Client: The target is small ribosomal subunit protein bS6 from a Latescibacteria bacterium.
Target sequence: MQRIYEMVVVLDPQLEDEGREAAIGRIKDLLSARGGEVLSVEHWGVRRLAYEIRKRRQGYYILFFFRADGSTIPEFERNLNMDDAVLRHLIIVSEENPTAQEAA
Starting nanobody: QVQLQESGGGLVQAGGSLRLSCAASGSISDFLRVGWYRQAPGKQRELVAHSYGPGRTNYADSVKGRFTISRDNAKNTVYLQMNSLKPEDTAVYYCNALSFANLSPDDAYWGQGTQVTVSS

Computed backbone of the complex, before any changes:
Amino acid sequence: MQRIYEMVVVLDPQLEDEGREAAIGRIKDLLSARGGEVLSVEHWGVRRLAYEIRKRRQGYYILFFFRADGSTIPEFERNLNMDDAVLRHLIIVSEENPTAQEAA
Amino acid sequence: QVQLQESGGGLVQAGGSLRLSCAASGSISDFLRVGWYRQAPGKQRELVAHSYGPGRTNYADSVKGRFTISRDNAKNTVYLQMNSLKPEDTAVYYCNALSFANLSPDDAYWGQGTQVTVSS
């Protein structure tokens, strides 16, 4: 059963624009390979972290909304955990319903 | 650790207005998302409104056009302006915040709730 998810991804703040776009592309590919779809991408920019992660005190925050089957979420999270560009992520079931045309 | 304290609830006649406040012990400009939820007796807690850092907002269909979420970063306070209140708006209203600094479901902060009662 497909559901809409809200995801915050914190990327390595040292990435340049191309590196960030590549990470976003990998996320889109992971989801689409399992029948999911990114609905929107909102860049929030560099923000402070509560504590250091991989010697970083800041992270580049991106808000995603995506559609996916709930059964695919554990593997998706494992792939995010292994991606060196991704410092941290949070996925929750979304109570919003953004349209696909809002995807960046 | 961030603490959230709601205020502004009370008894109001149908058609009236209330403004709920949620005071935060930390800077609300550091919150990824702030929001209001409500729970009526015997029902599950439901979303009322979210406000995201860049200004994006979202409202439950049942409150669109009547309720407005806003922030005052100088006062570290999130507001919910509730207009044209109906008896079905009766509930305990909870403030919720998710911090940029502590990004985990277990790190979401919740207030203790404030009762809103709308009489006919």
């Amino acid at each position: 059963m497909q559901r809409i998810y809200e995801m915050v991804v914190v990327l390595d703040p040292q990435l340049e624009d191309e590196g960030r776009e590549a990470a976003i592309g990998r996320i889109k590919d992971l989801l689409s390979a399992r029948g999911g779809e990114v609905l929107s991408v909102e860049h929030w920019g560099v923000r402070r972290l509560a504590y250091e992660i991989r010697k970083r005190r800041q992270g580049y925050y991106i808000l995603f909304f995506f559609r996916a089957d709930g059964s695919t979420i554990p593997e998706f999270e494992r792939n995010l955990n292994m991606d060196d560009a991704v410092l941290r992520h949070l996925i929750i079931v979304s109570e919003e319903n953004p349209t696909a045309q809002e995807a960046a | 650790q961030v603490q959230l304290q709601e205020s502004g609830g009370g008894l109001v006649q149908a058609g009236g207005s209330l403004r709920l406040s949620c005071a935060a012990s930390g800077s609300i400009s550091d919150f990824l998302r702030v929001g209001w939820y409500r729970q009526a007796p015997g029902k599950q807690r439901e979303l009322v409104a979210h406000s995201y850092g860049p200004g994006r907002t979202n409202y439950a269909d049942s409150v669109k056009g009547r309720f407005t979420i806003s922030r005052d970063n100088a006062k570290n306070t999130v507001y919910l302006q509730m207009n044209s209140l109906k008896p079905e708006d009766t509930a305990v209203y909870y403030c919720n915040a998710l911090s940029f600094a502590n990004l985990s479901p277990d790190d979401a902060y919740w207030g203790q709730g404030t009762q809103v009662t709308v009489s006919s």
Nothing here was measured in a lab: the structures and the binding effects alike are what a structure prediction model computes. Residues are numbered straight along each chain. The first step is N to G at position 102 of the binder, in the CDR3 loop. What did N102 touch, and what does the swap do?

Consultant: N102's contacts can't be named, because the model doesn't place the starting nanobody on the target with any confidence. Predicted binding is unchanged with G102, so the start stays the best design so far. The placement remains uncertain, and the contacts offer no explanation. All that can be said is that removing this polar side chain costs nothing in the calculation.

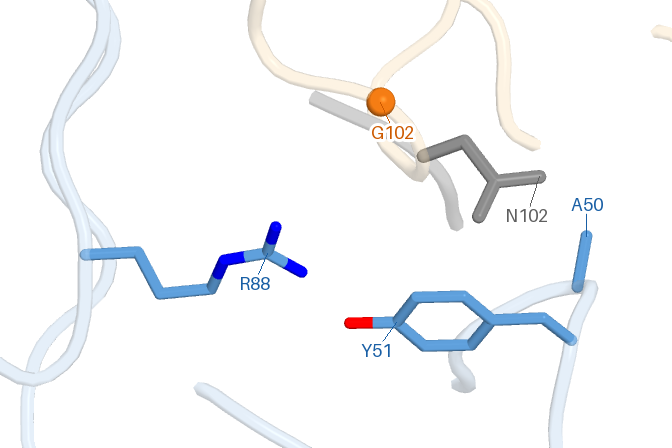
N to G at position 102, with the old side chain in gray, the new residue in orange and the target's A50, Y51 and R88 in blue. Each close-up shows one of several predicted models, with close polar atoms joined by dashes; a bond that most other predictions lack is treated as absent in the text.

Client: Next, two swaps together in CDR3: N to S at position 102 and S to K at position 104.

Consultant: Neither old residue has a dependable contact, for the same reason as before. The pair leaves predicted binding about where it was, and the start is kept. S102 is small and polar, and K104 brings a positive charge, but the model still finds no reliable placement. Nothing suggests that the new charge meets a partner on the target.

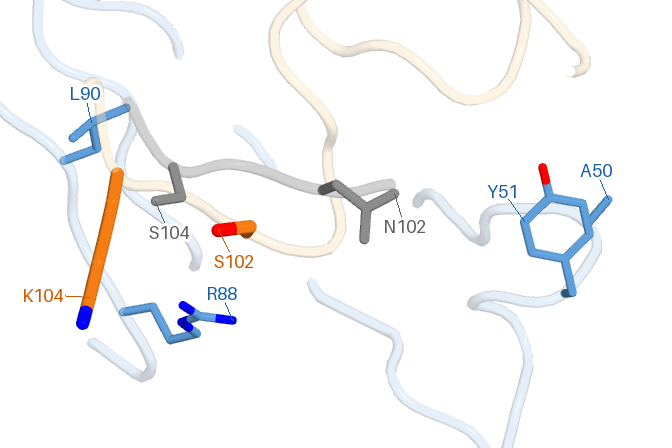
N to S at position 102 and S to K at position 104, with the target's A50, Y51, R88 and L90.

Client: Now R to Y at position 33 in CDR1, along with Y to S at position 52 in CDR2.

Consultant: The contacts of R33 and Y52 are still unresolved in the start. This pair is predicted to bind worse, and it is dropped. The step removes a positive charge at 33 and an aromatic ring at 52, and either loss could matter. Since the two swaps came together, the blame can't be divided between them.

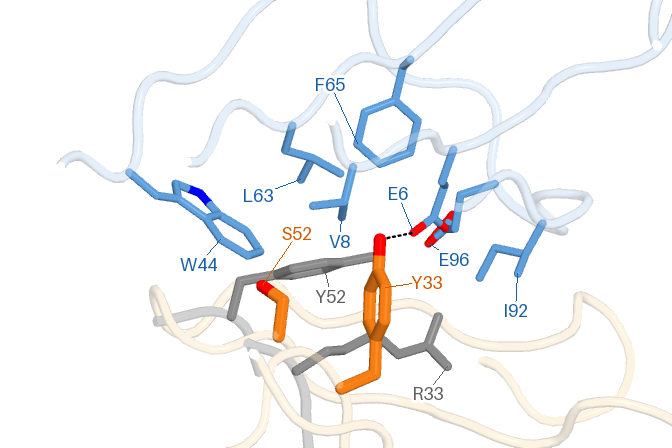
R to Y at position 33 and Y to S at position 52, with the target's E6, V8, W44, L63, F65, I92 and E96.

Client: What about G to A at position 53, in CDR2?

Consultant: G53 has no side chain to lose, and its surroundings on the target aren't settled. The calculation sees no real difference with A53, so the best design so far doesn't change. A single added methyl group is a small alteration, which fits a flat result, though without a trusted placement that is only a guess.

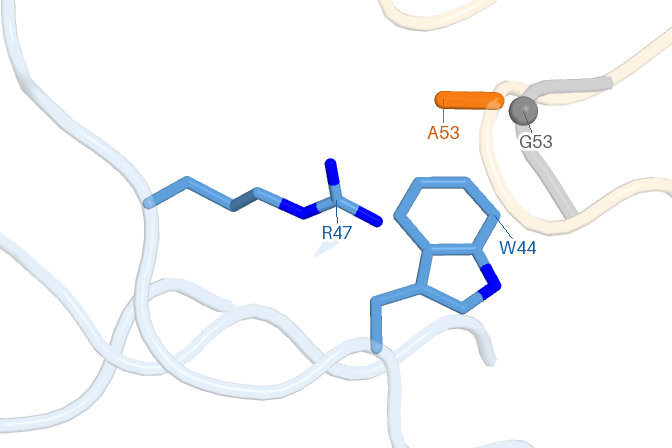
G to A at position 53, with the target's W44 and R47.

Client: D to E at position 30, in CDR1?

Consultant: D30 can't be assigned a partner on the target. Predicted binding holds steady with E30, and the swap isn't carried forward. Both side chains are acidic and E is only slightly longer, so the chemistry hardly changes. That probably accounts for the result.

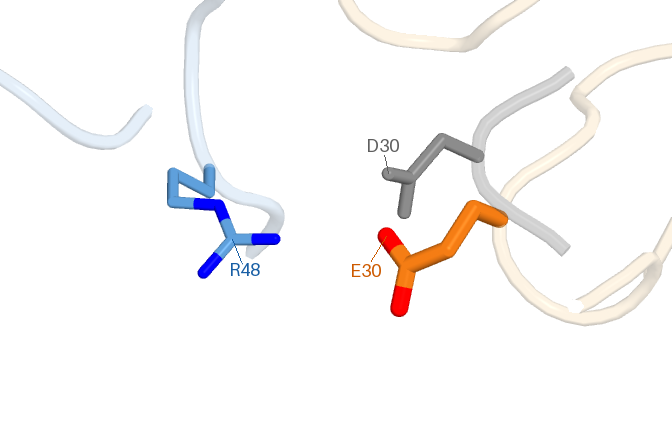
D to E at position 30, with the target's R48.

Client: L to P at position 32, also in CDR1.

Consultant: L32 is a greasy side chain with no confidently modelled contact as yet. With P32 the design comes out about level, and L32 stays. Both residues are nonpolar, but P is smaller and stiffer. The model doesn't settle on a placement for either version, so this says little about what position 32 needs.

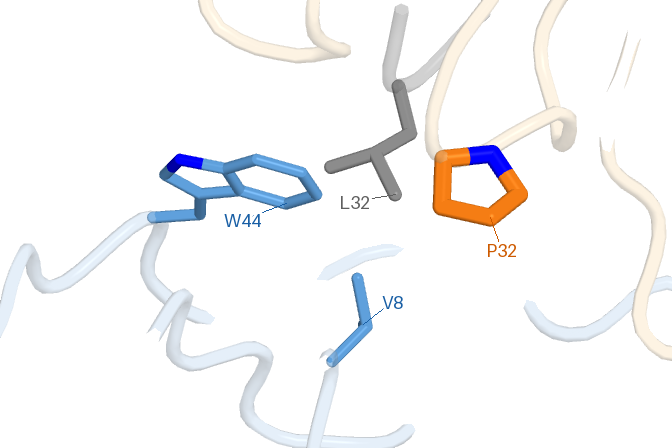
L to P at position 32, with the target's V8 and W44.

Client: P to W at position 54, in CDR2. That is a large change in size.

Consultant: P54 starts without a defined contact. Even so, predicted binding is unchanged, and P54 is retained. W54 is now modelled lying against the target's R47. A flat aromatic ring can sit well against an arginine, but this one contact seems not to be enough to lift the prediction.

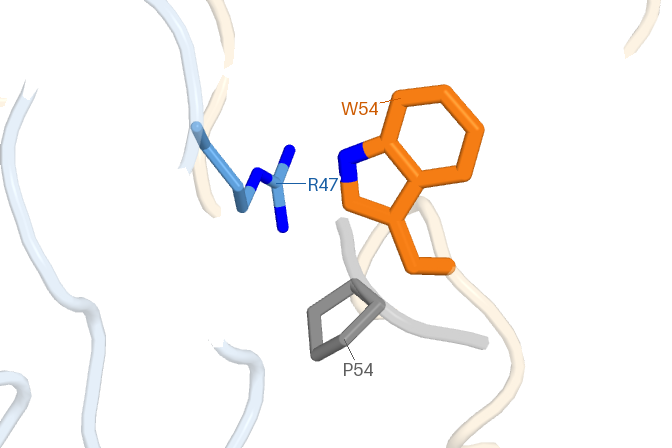
P to W at position 54, with the old binder laid onto the new pose and the target's R47 shown.

Client: P to I at position 105, toward the end of CDR3.

Consultant: P105 has no dependable contact in the start. The swap makes no appreciable difference to predicted binding, so it goes no further. I105 is modelled against the target's I92, a sensible match of one greasy side chain with another. As with W54, a single reasonable contact doesn't move the overall result.

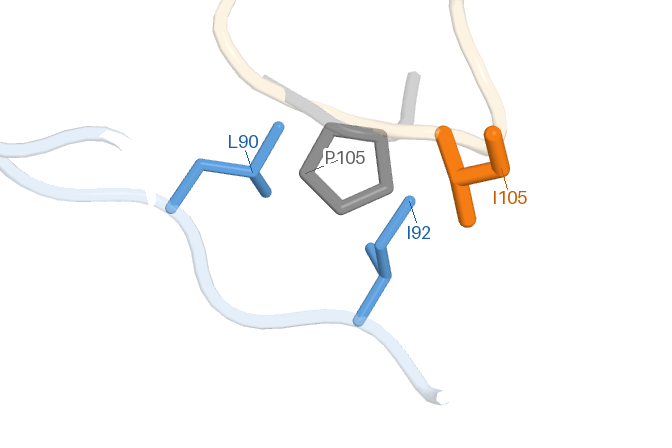
P to I at position 105, with the target's L90 and I92.

Client: Y to F at position 52 in CDR2, this time with nothing else changed.

Consultant: Y52's partners are still unknown at this stage. F52 is disfavored by the calculation, and Y52 stays in the best design so far. The swap keeps the aromatic ring and removes only the hydroxyl group. The likely inference is that this polar group is useful, although the uncertain placement doesn't show what it meets.

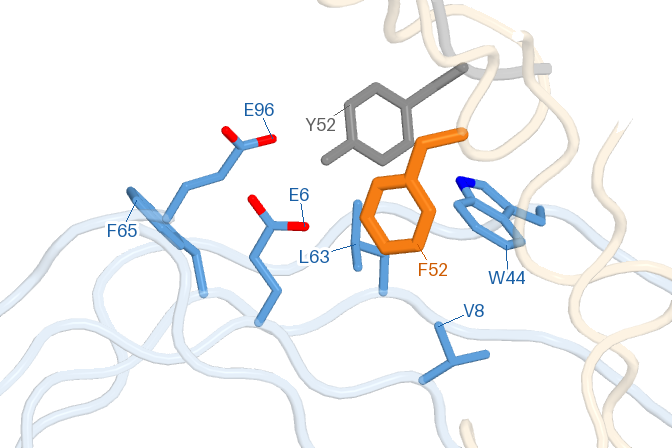
Y to F at position 52, with the target's E6, V8, W44, L63, F65 and E96.

Client: Two CDR2 swaps at once: P to T at position 54 and R to Y at position 56.

Consultant: Neither P54 nor R56 has a confidently modelled partner. Together the swaps are predicted to bind worse, and both are discarded. R56 gives up a positive charge, which is a plausible cause on a target with several acidic residues. But T54 arrived in the same step, so the loss can't be pinned on either one.

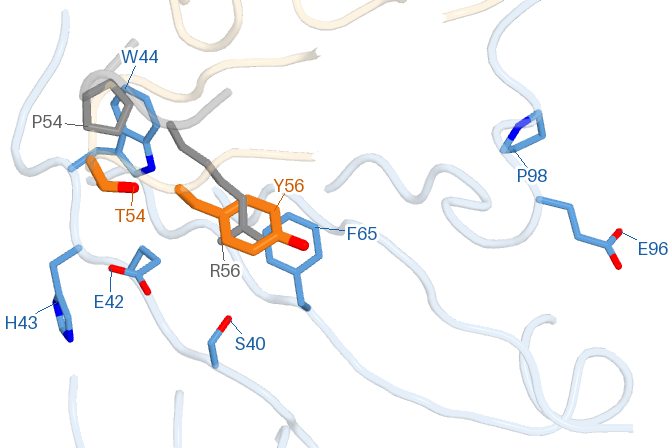
P to T at position 54 and R to Y at position 56, with the target's S40, E42, H43, W44, F65, E96 and P98.

Client: F to Y at position 100, in the middle of CDR3.

Consultant: F100's contacts are not yet defined. Predicted binding barely responds to Y100, and F100 is kept. The ring is preserved and a hydroxyl is added, so the two side chains are close in size and shape. That similarity may be why the result is flat.

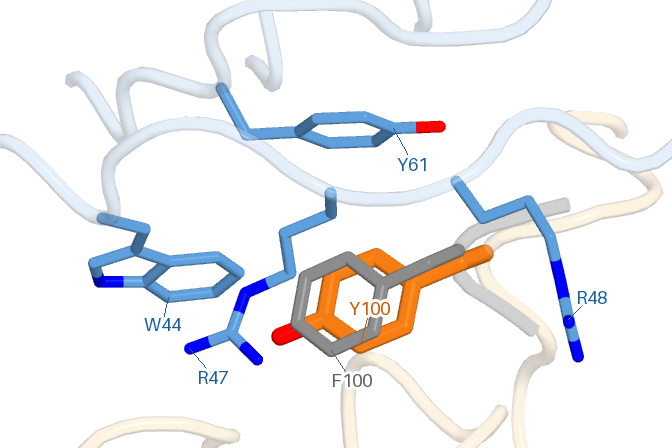
F to Y at position 100, with the target's W44, R47, R48 and Y61.

Client: Back to position 102, with N to M.

Consultant: N102 still has no reliable contact to lose. M102 ranks level with the best design so far and isn't adopted. A long, greasy side chain does no better here than the small G or S did, and the model still can't place the binder with confidence. The contacts give no reason to prefer any of them.

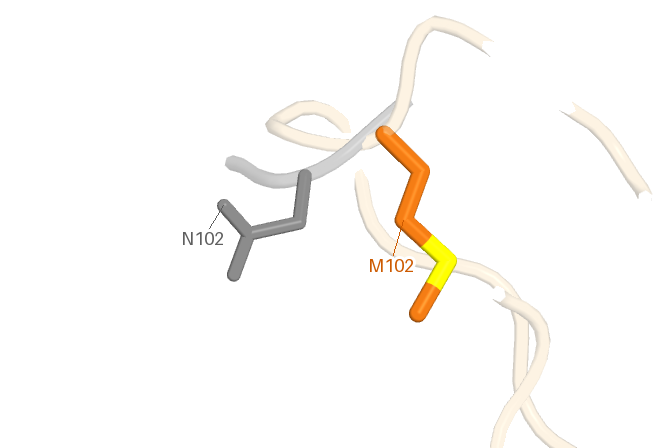
N to M at position 102, with the old binder laid onto the new pose; no target residue is close enough to be drawn.

Client: P to G at position 54 in CDR2, together with N to F at position 102 in CDR3.

Consultant: Both old residues lack a settled contact in the start. Predicted binding is improved, and the pair becomes the best design so far. Contacts can now be read: G54 lies lightly against the target's W44 and R47, and F102 just meets Y51 and R88. Such slight touches don't explain the gain, and it can't be credited to one swap over the other.

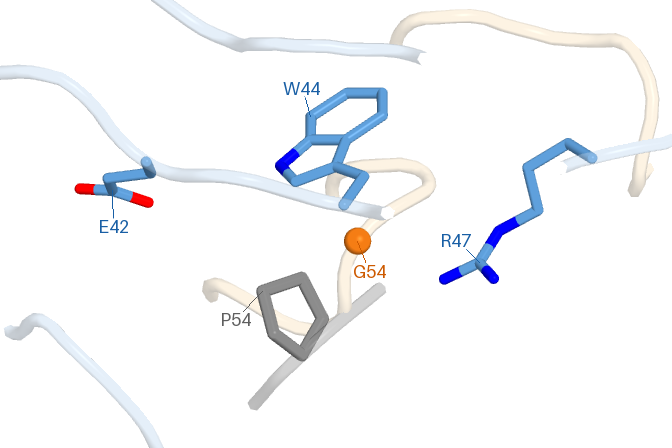
P to G at position 54, with the target's E42, W44 and R47.

Client: On that new background, D to S at position 30 in CDR1.

Consultant: D30 makes no lasting contact with the target. Predicted binding stays put with S30, and D30 remains. S30 makes no lasting contact either. The swap removes a negative charge, and at a spot that isn't touching the target that would be expected to matter little.

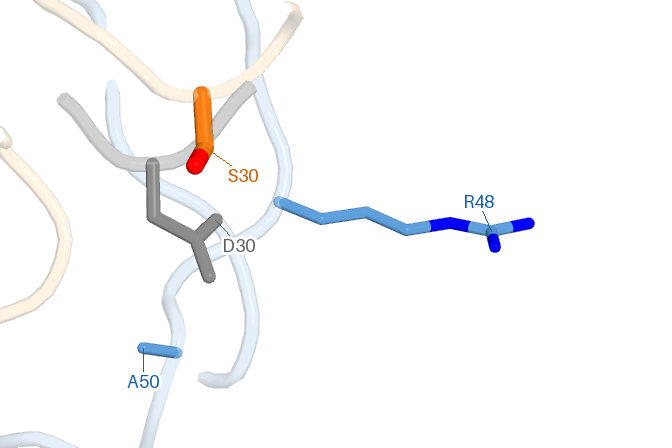
D to S at position 30, with the target's R48 and A50.

Client: Y to K at position 52 in CDR2. What does Y52 do now that it can be seen?

Consultant: A great deal. It hydrogen-bonds to the target's E6 and E96, and it packs against both of them as well as W44, L63 and F65. With K52, predicted binding is sharply reduced, so Y52 stays. The confident placement disappears too. A positive charge might seem welcome beside two glutamates, but it probably can't make up for the aromatic ring among W44, L63 and F65.

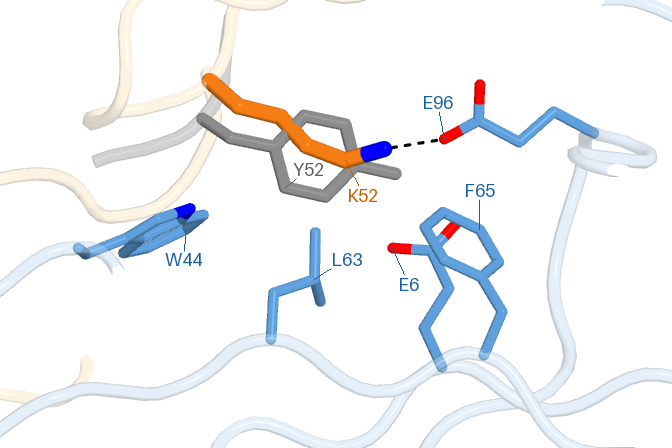
Y to K at position 52, with the target's E6, W44, L63, F65 and E96.

Client: Y to F at position 52 again, now paired with F to G at position 102 in CDR3.

Consultant: Y52 has the same hydrogen bonds and packing as in the previous step, while F102 only grazes Y51 and R88. The pair is predicted to bind far worse, and neither swap is kept. The confident placement is lost again. Y52 has more to lose, and F52 can't replace its side-chain hydrogen bonds, so that swap is the likelier culprit. The step doesn't prove it, because both changed together.

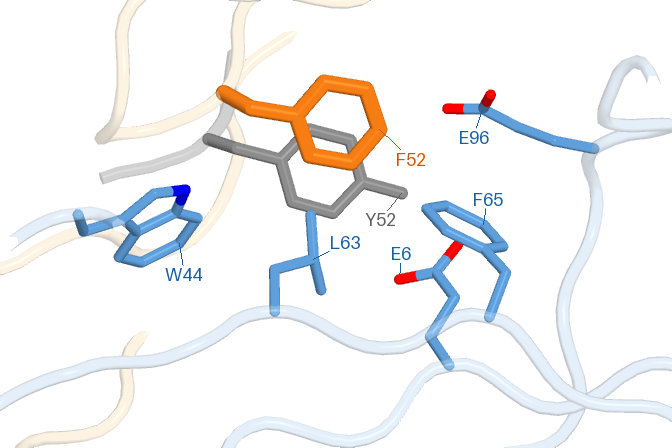
Y to F at position 52, with the target's E6, W44, L63, F65 and E96.

Client: N to Y at position 58, at the far end of CDR2.

Consultant: N58 packs against the target's E96. Y58 is strongly favored by the calculation and is carried forward as part of the new best design so far. It still packs on E96, and its side chain also hydrogen-bonds to the backbone of N97. Elsewhere, the binder's L47 now packs on E96 and F102 packs on Y51. The likely reason is that a larger aromatic side chain covers more surface while keeping a polar group.

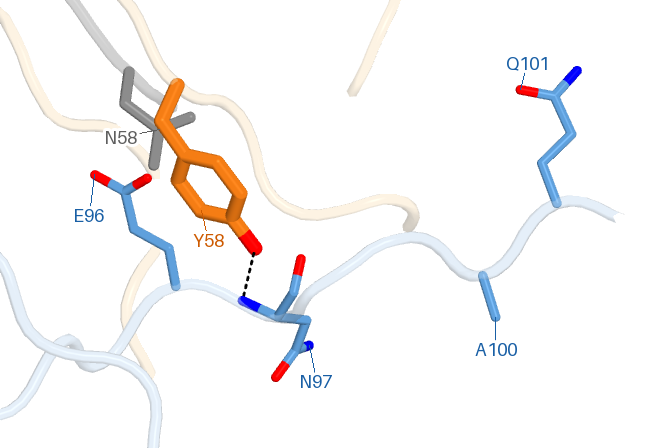
N to Y at position 58, with the target's E96, N97, A100 and Q101.

Client: G to T at position 54 in CDR2, with Y58 in place.

Consultant: G54 touches the target's W44 and R47 only lightly. T54 is predicted to bind worse, so G54 stays. The new residue actually gains contacts, a hydrogen bond to E42 and packing on W44. But Y52 no longer packs on W44, and the backbone hydrogen bond from G53 to R47 is gone. The added bulk probably costs more in its neighbors' contacts than it earns itself.

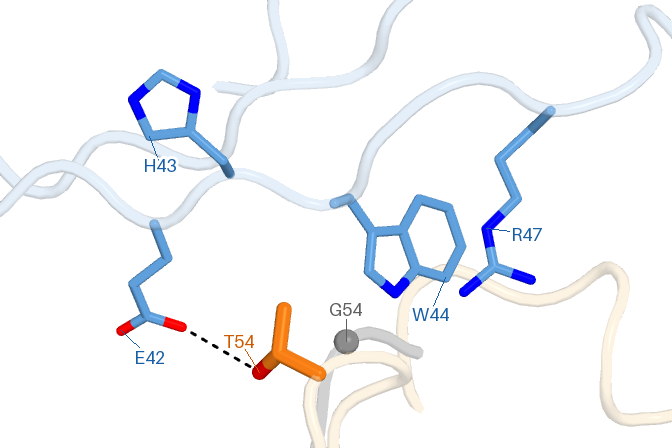
G to T at position 54, with the target's E42, H43, W44 and R47.

Client: F to G at position 102 in CDR3, on its own this time.

Consultant: F102 packs on the target's Y51, and its backbone hydrogen-bonds to R88. Even so, predicted binding is greatly improved by G102, and the swap is adopted. G102 itself makes no lasting contact, so the local contacts don't explain the gain. The same residue made no difference in the starting design, which suggests that its value depends on the changes made since.

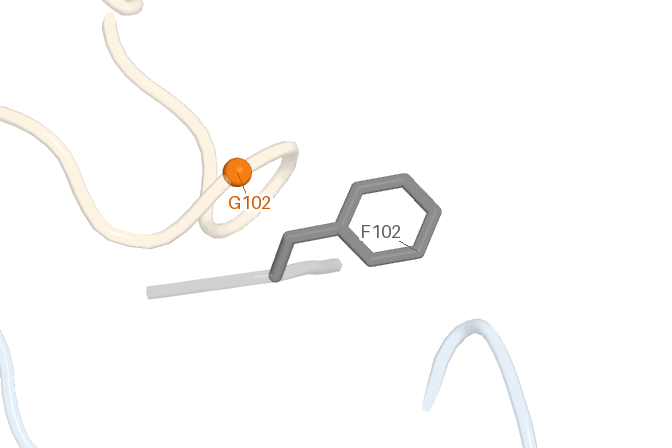
F to G at position 102, with the old binder laid onto the new pose; no target residue is close enough to be drawn.

Client: Which design comes out best overall, and how does it differ from the start?

Consultant: The best is the one just reached, with three changes from the start: P to G at position 54, N to Y at position 58 and N to G at position 102. It is predicted to bind far better than the start, and the model now places it with confidence.
Final nanobody: QVQLQESGGGLVQAGGSLRLSCAASGSISDFLRVGWYRQAPGKQRELVAHSYGGGRTYYADSVKGRFTISRDNAKNTVYLQMNSLKPEDTAVYYCNALSFAGLSPDDAYWGQGTQVTVSS

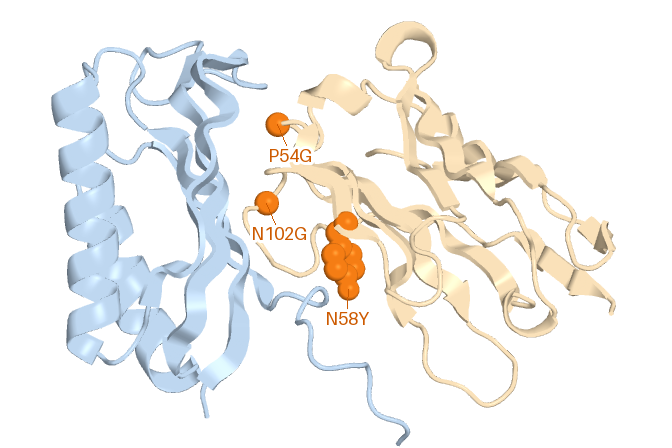
The whole final complex, with the target in pale blue, the binder in pale orange and the side chains that differ from the start as orange spheres.

Client: So what does this target want from a binder?

Consultant: The predictions favor a binder that answers two features of the site: a set of acidic residues (E6, E42, E95 and E96) and a greasy, aromatic surface that includes V8, W44, Y61, L63, F65 and L90.

Position 52 is the clearest lesson. Y52 joins both features, hydrogen-bonding to E6 and E96 while its ring packs among W44, L63 and F65. F, which lacks the hydroxyl, and K, which lacks the ring, are each predicted to be worse alone. S also did worse, though alongside a change at 33. Keep Y there.

Position 58 favors a large aromatic side chain with a polar group. Y58 packs on E96 and is predicted to be far better than N.

Positions 33 and 56 appear to want a positive charge. In the final model, R33 forms a salt bridge with E6, and R56 forms them with E42 and E96. Replacing either with Y came with a worse prediction, but always beside a second swap, so the support is suggestive. Near the same acidic patch, Y37 and H50 hydrogen-bond to E95 and E96 respectively.

Positions 32, 100 and 105 supply greasy contacts: L32 on V8, W44 and Y61; F100 on a wider patch from V8 to L90; P105 on I92. Swaps there changed little, but they were tried only before the placement was confident, so how strict these positions are remains open.

At position 54, small looks best. G54 leaves room for its neighbors, including the backbone hydrogen bond from G53 to R47, and T54 disturbed them. The original gain from G54 was shared with F102, so its own part is unknown.

Position 102 doesn't need a side chain that grips the target. G is strongly favored over F in the later design, for reasons the contacts don't show. Position 30 seems free to vary, since neither E nor S made a difference.

What to avoid, then, is losing the ring or the hydroxyl at 52, giving up the positive charges that face the glutamates, and adding bulk at 54 for the sake of one more contact. Several swaps here gained a sensible-looking contact without any predicted benefit, so a new contact is best judged by what happens to the whole interface.